Substitutions in a nanobody against a Microbacterium DUF1905 domain-containing protein

The starting design was a 119-residue nanobody (VHH), modelled against strands and neighboring loops of a DUF1905 domain-containing protein from Microbacterium. All structures and binding outcomes here were computed, not measured. Numbering is sequential along each chain, with no antibody scheme applied.

Target sequence: MQIEFESAVTRWEKRVDDWFFATMPEEISLEIRELPAPQRGFGSLRVRARIGSSLWSTSIFFDGVAFVLPLKKAIRDAQGITEGDVVLVDLDIIDL

Starting nanobody: QVQLQESGGGLVQAGGSLRLSCAASGSTSSIVATGWYRQAPGKLRELVAAITYLGITLYADSVKGRFTISRDNAKNTVYLQMNSLKAEDTAVYYCNAFALIDGELEDYWGQGTQVTVSS

The two are predicted to dock like this:
Amino acid sequence: MQIEFESAVTRWEKRVDDWFFATMPEEISLEIRELPAPQRGFGSLRVRARIGSSLWSTSIFFDGVAFVLPLKKAIRDAQGITEGDVVLVDLDIIDL
Amino acid sequence: QVQLQESGGGLVQAGGSLRLSCAASGSTSSIVATGWYRQAPGKLRELVAAITYLGITLYADSVKGRFTISRDNAKNTVYLQMNSLKAEDTAVYYCNAFALIDGELEDYWGQGTQVTVSS
């Protein structure tokens, strides 16, 4: 299943490493949660993600409001992403 | 790394209550969600309840109104209060922690604790 969305990047402050997330829109997130999917730890879904020229394999998870995409440091550095930036995310959801 | 230690399972009569505990240690600040799964004989493992880093709780429809998940952050412990137990709740209950480590999502599982509900 292929999905495209924009998200403002959010930051969670941690003792060691901060988390950075791109958040899927809530309406789309709730629709995806209703679909049959393989059970994984905490209902995560494997994806191929793209932002600009960066393409990588990872997982999204439902945080109670929406699915969130973790943005690892290598991707943020390559794309010049900081907290509050709006990014265009393409996901190919492999598990659907 | 995250380690999970479960306690509180056992034998209980229908209509009774149990409280499960899951103590987390190690990289506990990396945990994005903690929850409980169960697996009954001949069935697939299913999510029972979870609590996310936002503090939002999620429940399977089959346990809504009977089970309550809670978290004590000072103790890095998650609890499952199971009330009004039914025979259908008989299963092995697994604590699960989902952690974000070095940009990657990792699952951690406890060894499981048996809950048996008798009539």

Binder V32 (CDR1), Y53 (CDR2) and L100 (CDR3) covered a largely aromatic target patch of W12, W19, F21, F61 and P70. The target's F42 loop lay against binder A33, Y37, A50, T52, L58 and F98, while binder T52 and Y53 hydrogen-bonded to target D63. Substitutions refer to the binder, and each mutant was made from and compared with the best design so far.

Following A33→I, the nanobody was predicted to bind more strongly. In CDR1, alanine had touched only target F42, whereas isoleucine also reached F61, probably filling space between the two rings. Binder L47 gained contact with F42, although T52 lost it. I33 was carried forward.

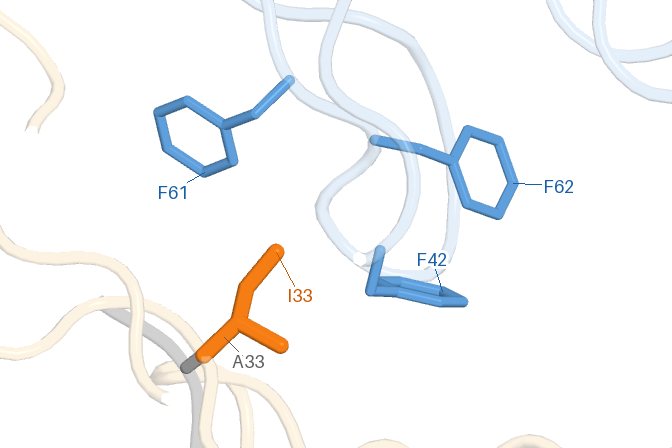
A33→I beside target F42, F61 and F62, with the old side chain gray, the new one orange and target residues blue. The close-ups each come from a single predicted structure, whose polar contacts are dashed; the text counts only contacts that most of the models share.

Introducing L58→P + L105→F produced a large decline in predicted binding. In CDR2, L58 had rested on target F42 and F62, but proline only grazed G64. In CDR3, F105 kept the leucine's contacts with target S59 and F61 and added P70. The lost CDR2 packing was a plausible cause, though neither change was tested alone.

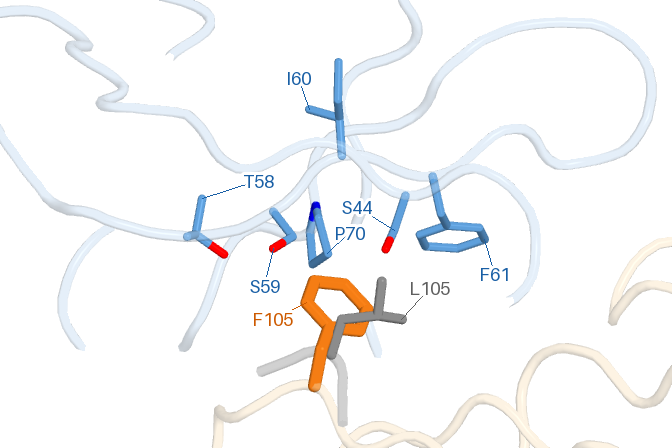
L105→F near target S59, F61 and P70.

With I33→A + F98→R in place, predicted binding was weaker. Alanine gave up target F61 again. In CDR3, F98 had lain against target G41, F42 and S44, while arginine retained only G41. Both changes removed hydrophobic contact around the target's phenylalanines.

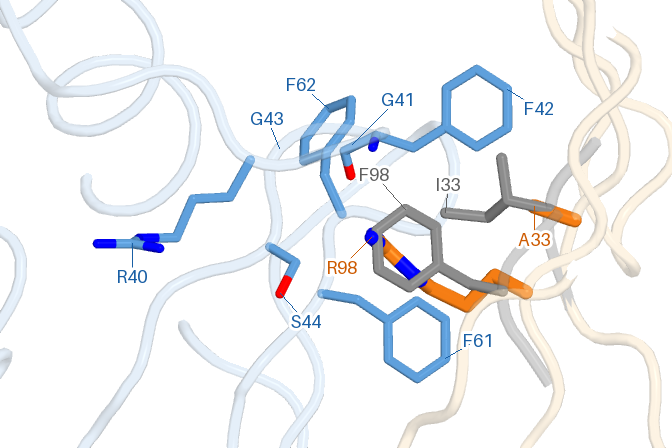
F98→R + I33→A near target G41, F42, S44 and F61.

Once I33→F + E104→D were made, the modelled interaction was undermined. F33 met target G43 instead of F42 and F61, suggesting that a ring did not fit where isoleucine had. In CDR3, the shorter D104 kept the salt bridge to target K72 but lost the hydrogen bond to T58.

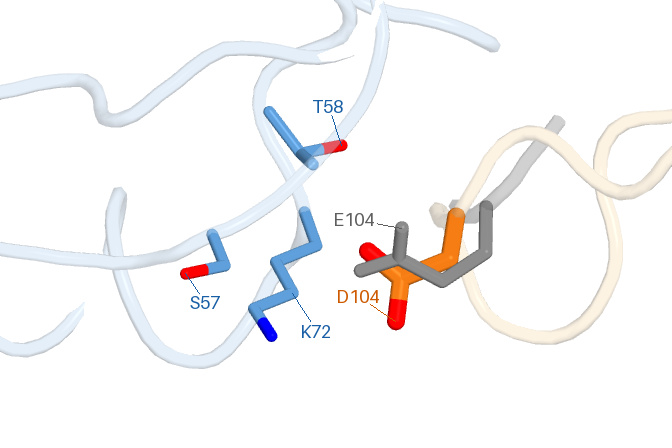
E104→D beside target T58 and K72.

When the binder carried Y53→F + L58→Y, its predicted affinity fell sharply. Y53 had contacted target W12, W19, F21, F61 and D63, hydrogen-bonding to the last. Phenylalanine, lacking the hydroxyl, held only the two tryptophans. Y58 exchanged target F42 and F62 for G64, so CDR2 lost packing at both positions.

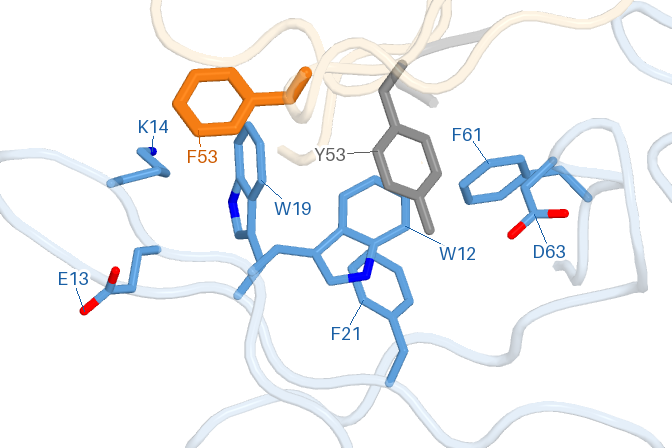
Y53→F among target W12, W19, F21, F61 and D63.

Following L100→F + G103→S, the nanobody was expected to bind far more weakly. F100 kept target W19 and P70 but lost F21. S103 pressed on target K72, which glycine had only brushed. Binder Y53 and L54 also lost aromatic contacts, so the bulkier CDR3 may have disturbed the seating of CDR2.

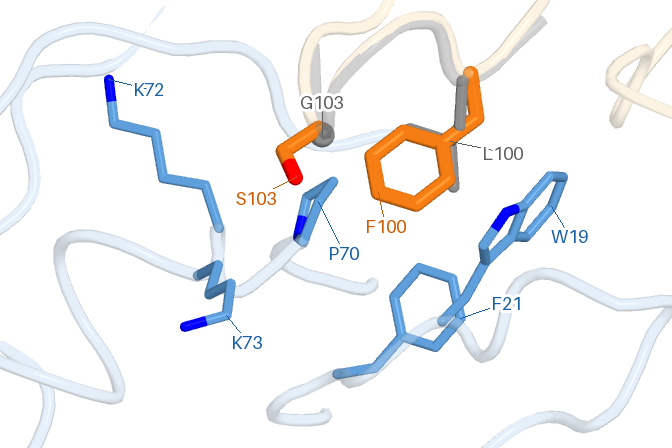
L100→F + G103→S near target W19, F21, P70 and K72.

Introducing S29→D + D107→E improved predicted binding. In CDR1, serine had scarcely reached target K14 and W19. Aspartate formed a salt bridge with K14 and hydrogen-bonded to the R15 backbone, an acid suiting this basic loop. CDR3 position 107 merely traded marginal contact with target R40 for G41. The contacts pointed to D29, without isolating it, and both substitutions were retained.

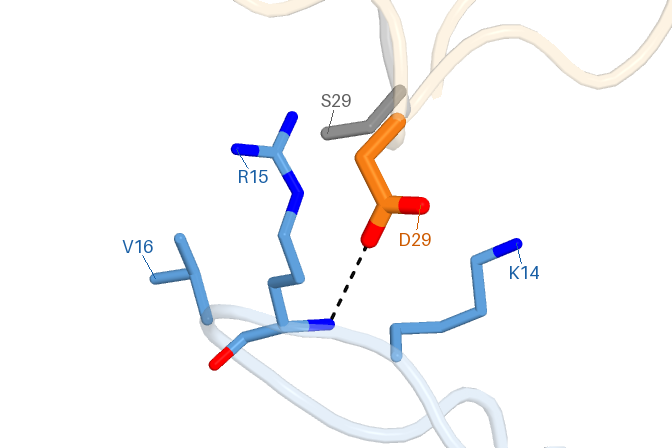
S29→D beside target K14 and R15.

With Y53→K + E107→T in place, predicted binding was much weaker. No reliable complex emerged, so the new contacts could not be read. Since E107 had been peripheral, replacing the tyrosine ring with a charged chain in the target's aromatic patch was the likelier cause.

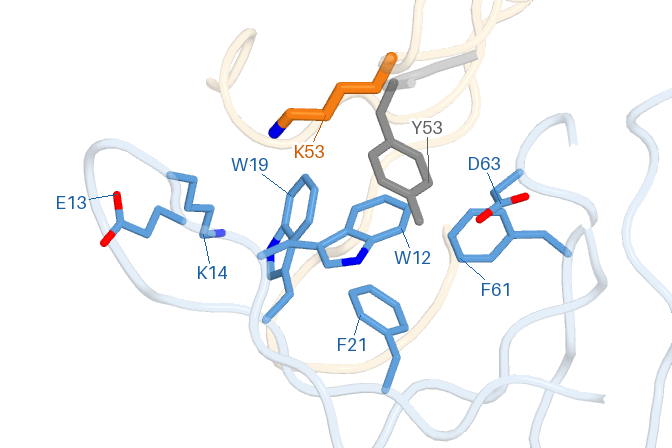
Y53→K with target W12, W19, F21, F61 and D63.

Once D29→S + I33→A were made, the computed interaction was weakened. Serine surrendered the bonds to target K14 and R15, alanine lost F61, and binder L47 left F42. This double reversion agreed with the earlier gains but did not separate their contributions.

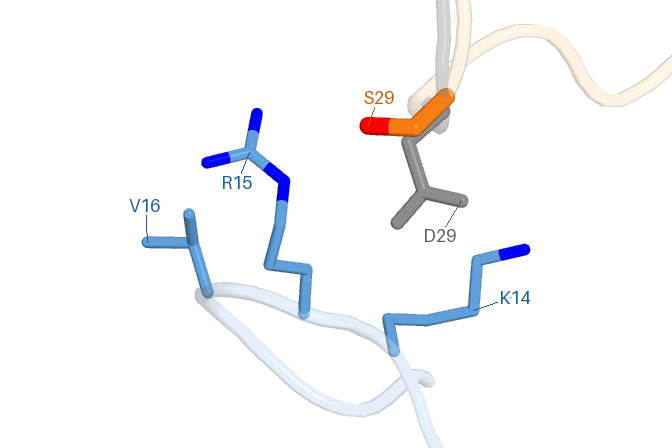
D29→S beside target K14 and R15.

When the binder carried T52→N + L105→Y, its expected affinity dropped steeply. In CDR2, asparagine preserved threonine's hydrogen bond to the target D63 backbone, but packed against F42 instead of D63. Y105 touched target S59 and F61, as leucine had. Binder L47, L58 and E104 lost contacts elsewhere, but the local changes did not explain so large a decline.

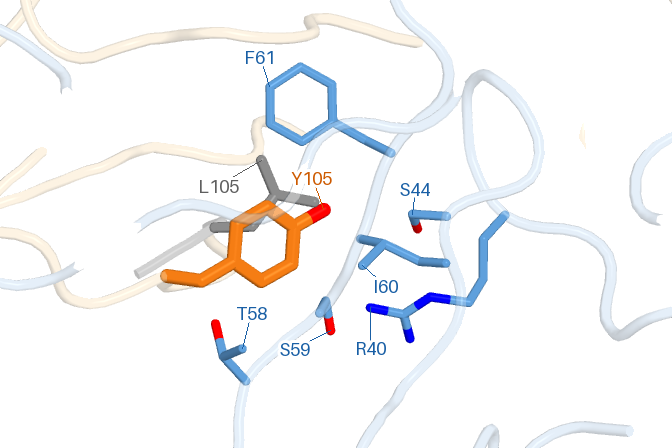
L105→Y near target S59 and F61.

Following T34→I + F98→L, the nanobody was predicted to bind more strongly. In CDR1, T34 had made no consistent contact, and isoleucine only skimmed target F42. L98 settled against target F42 and F61, whereas phenylalanine had by then been lying on G41 and S44. Binder N96 also reached F42, and E107 hydrogen-bonded to the G41 backbone. The smaller leucine may have fitted the rings better, though I34 could have contributed. Both were carried forward.

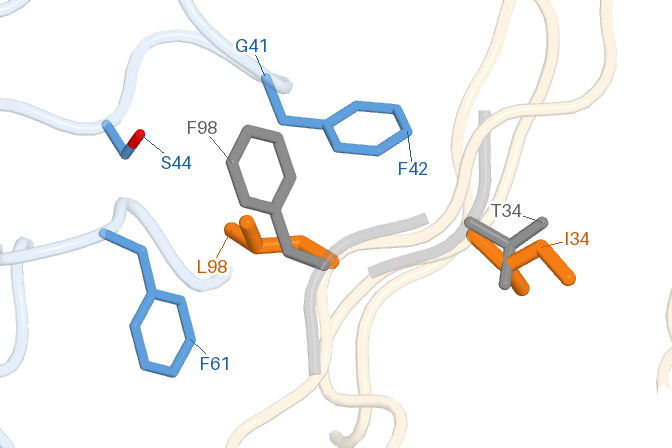
F98→L + T34→I near target G41, F42, S44 and F61.

Introducing V32→I + T52→H brought a large loss of predicted binding. I32 added target W12 to valine's contacts with W19 and F61. H52 also reached W12 and still touched D63, but lost the hydrogen bond to its backbone. Binder D29 lost its salt bridge to target K14 and its bond to R15, suggesting that the extra bulk shifted CDR1.

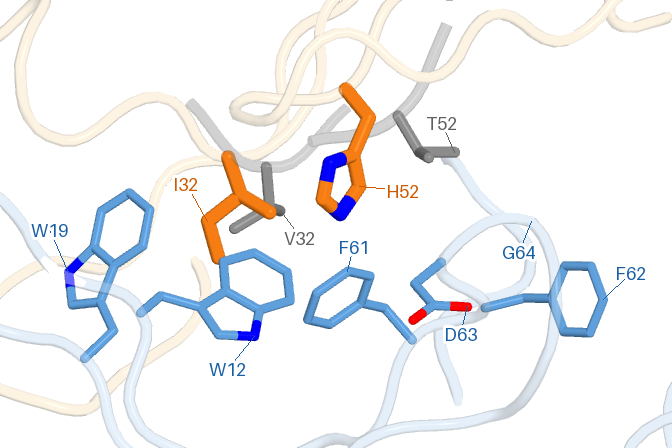
V32→I + T52→H among target W12, W19, F61 and D63.

With L54→K + E106→Q in place, predicted binding was about the same. In CDR2, lysine kept leucine's packing on target W12 and D63 and added a salt bridge to D63. CDR3 position 106 made no lasting contact either way. Binder Y53 and D29 lost hydrogen bonds to target D63 and R15, respectively, perhaps offsetting the gain. The pair was not retained.

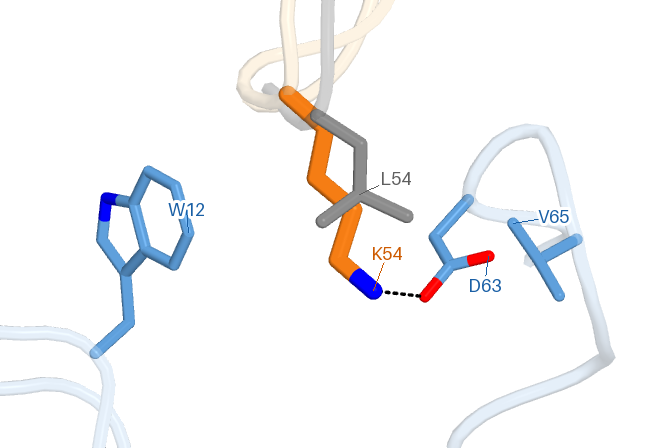
L54→K beside target W12 and D63.

Once G103→D was made, the modelled interaction was severely undermined. Glycine had lightly touched target T58, P70 and K72. Aspartate packed on K72 without forming a salt bridge, and binder D29 lost its bonds to target K14 and R15. Together with the serine mutant, this suggested that the CDR3 loop needed glycine's small size or backbone freedom.

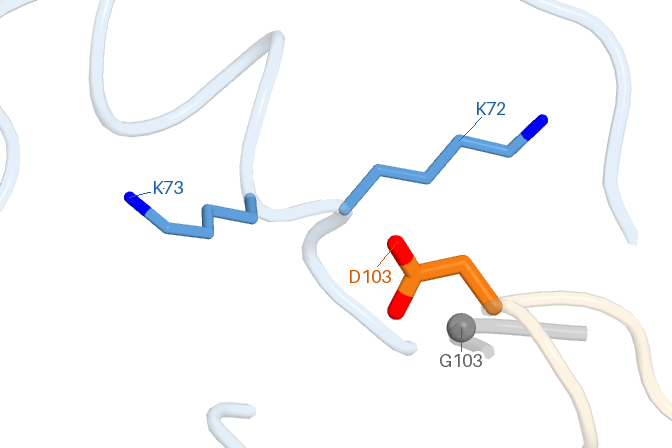
G103→D beside target K72 and K73.

When the binder carried A50→L, its predicted affinity held roughly steady. Both side chains touched only target F42, so this CDR2 position apparently had room for leucine but offered it no new partner. A50 was kept.

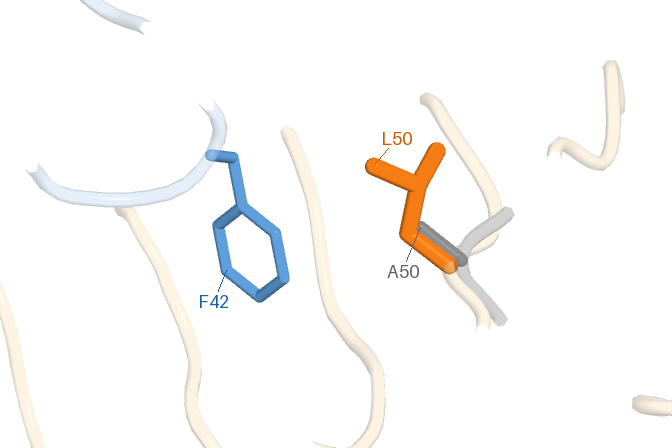
A50→L beside target F42.

Following D29→N + L100→F, the nanobody was expected to bind much more weakly. Neutral asparagine retained a hydrogen bond to target R15 but lost the K14 salt bridge. F100 again missed target F21. Binder D102 no longer lay near the like-charged target D17, but any relief was evidently outweighed.

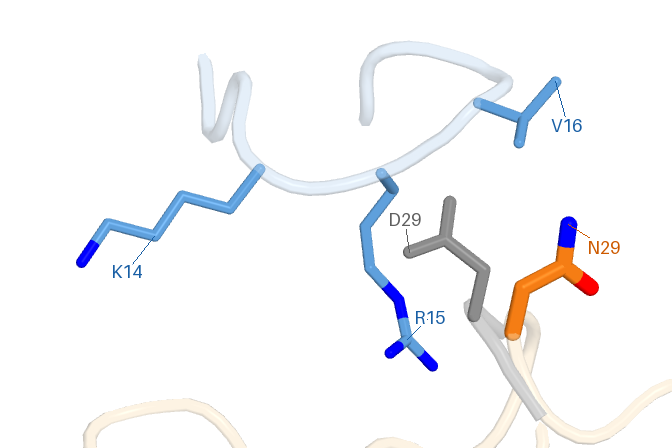
D29→N beside target K14 and R15.

The best design overall was the T34→I + F98→L mutant, which differed from the start by S29→D + A33→I + T34→I + F98→L + D107→E. It was predicted to bind far better than the starting design, with a confidently modelled interface.

Final nanobody: QVQLQESGGGLVQAGGSLRLSCAASGSTDSIVIIGWYRQAPGKLRELVAAITYLGITLYADSVKGRFTISRDNAKNTVYLQMNSLKAEDTAVYYCNALALIDGELEEYWGQGTQVTVSS

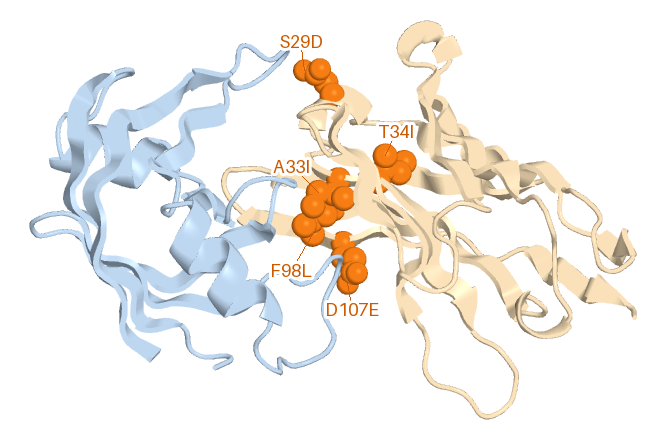
The final complex, with the target pale blue, the binder pale orange and side chains differing from the start as orange spheres.

The predictions favored closely fitted aliphatic side chains against this target's aromatic residues: binder I33 and L98 on target F42 and F61, V32 on W19 and F61, L58 on F62, L100 on W19, F21 and P70, and L105 on S59 and F61. Binder Y53 supplied a ring for the aromatic patch and a hydroxyl for target D63, whose backbone bonded to binder T52. At the edges, the predictions favored acids facing target lysines, with binder D29 at K14 and E104 at K72, and glycine at binder position 103.

Leucine at binder position 50 and the K54/Q106 pair were tolerated without predicted gain. The models disfavored aspartate at 103 and mutants with rings at 33, 100 or 105, larger residues at 32 or 52, arginine at 98, or replacements of Y53 or L58. Apart from aspartate at 103, these warnings rested on paired substitutions, so the cost of each alone remained uncertain.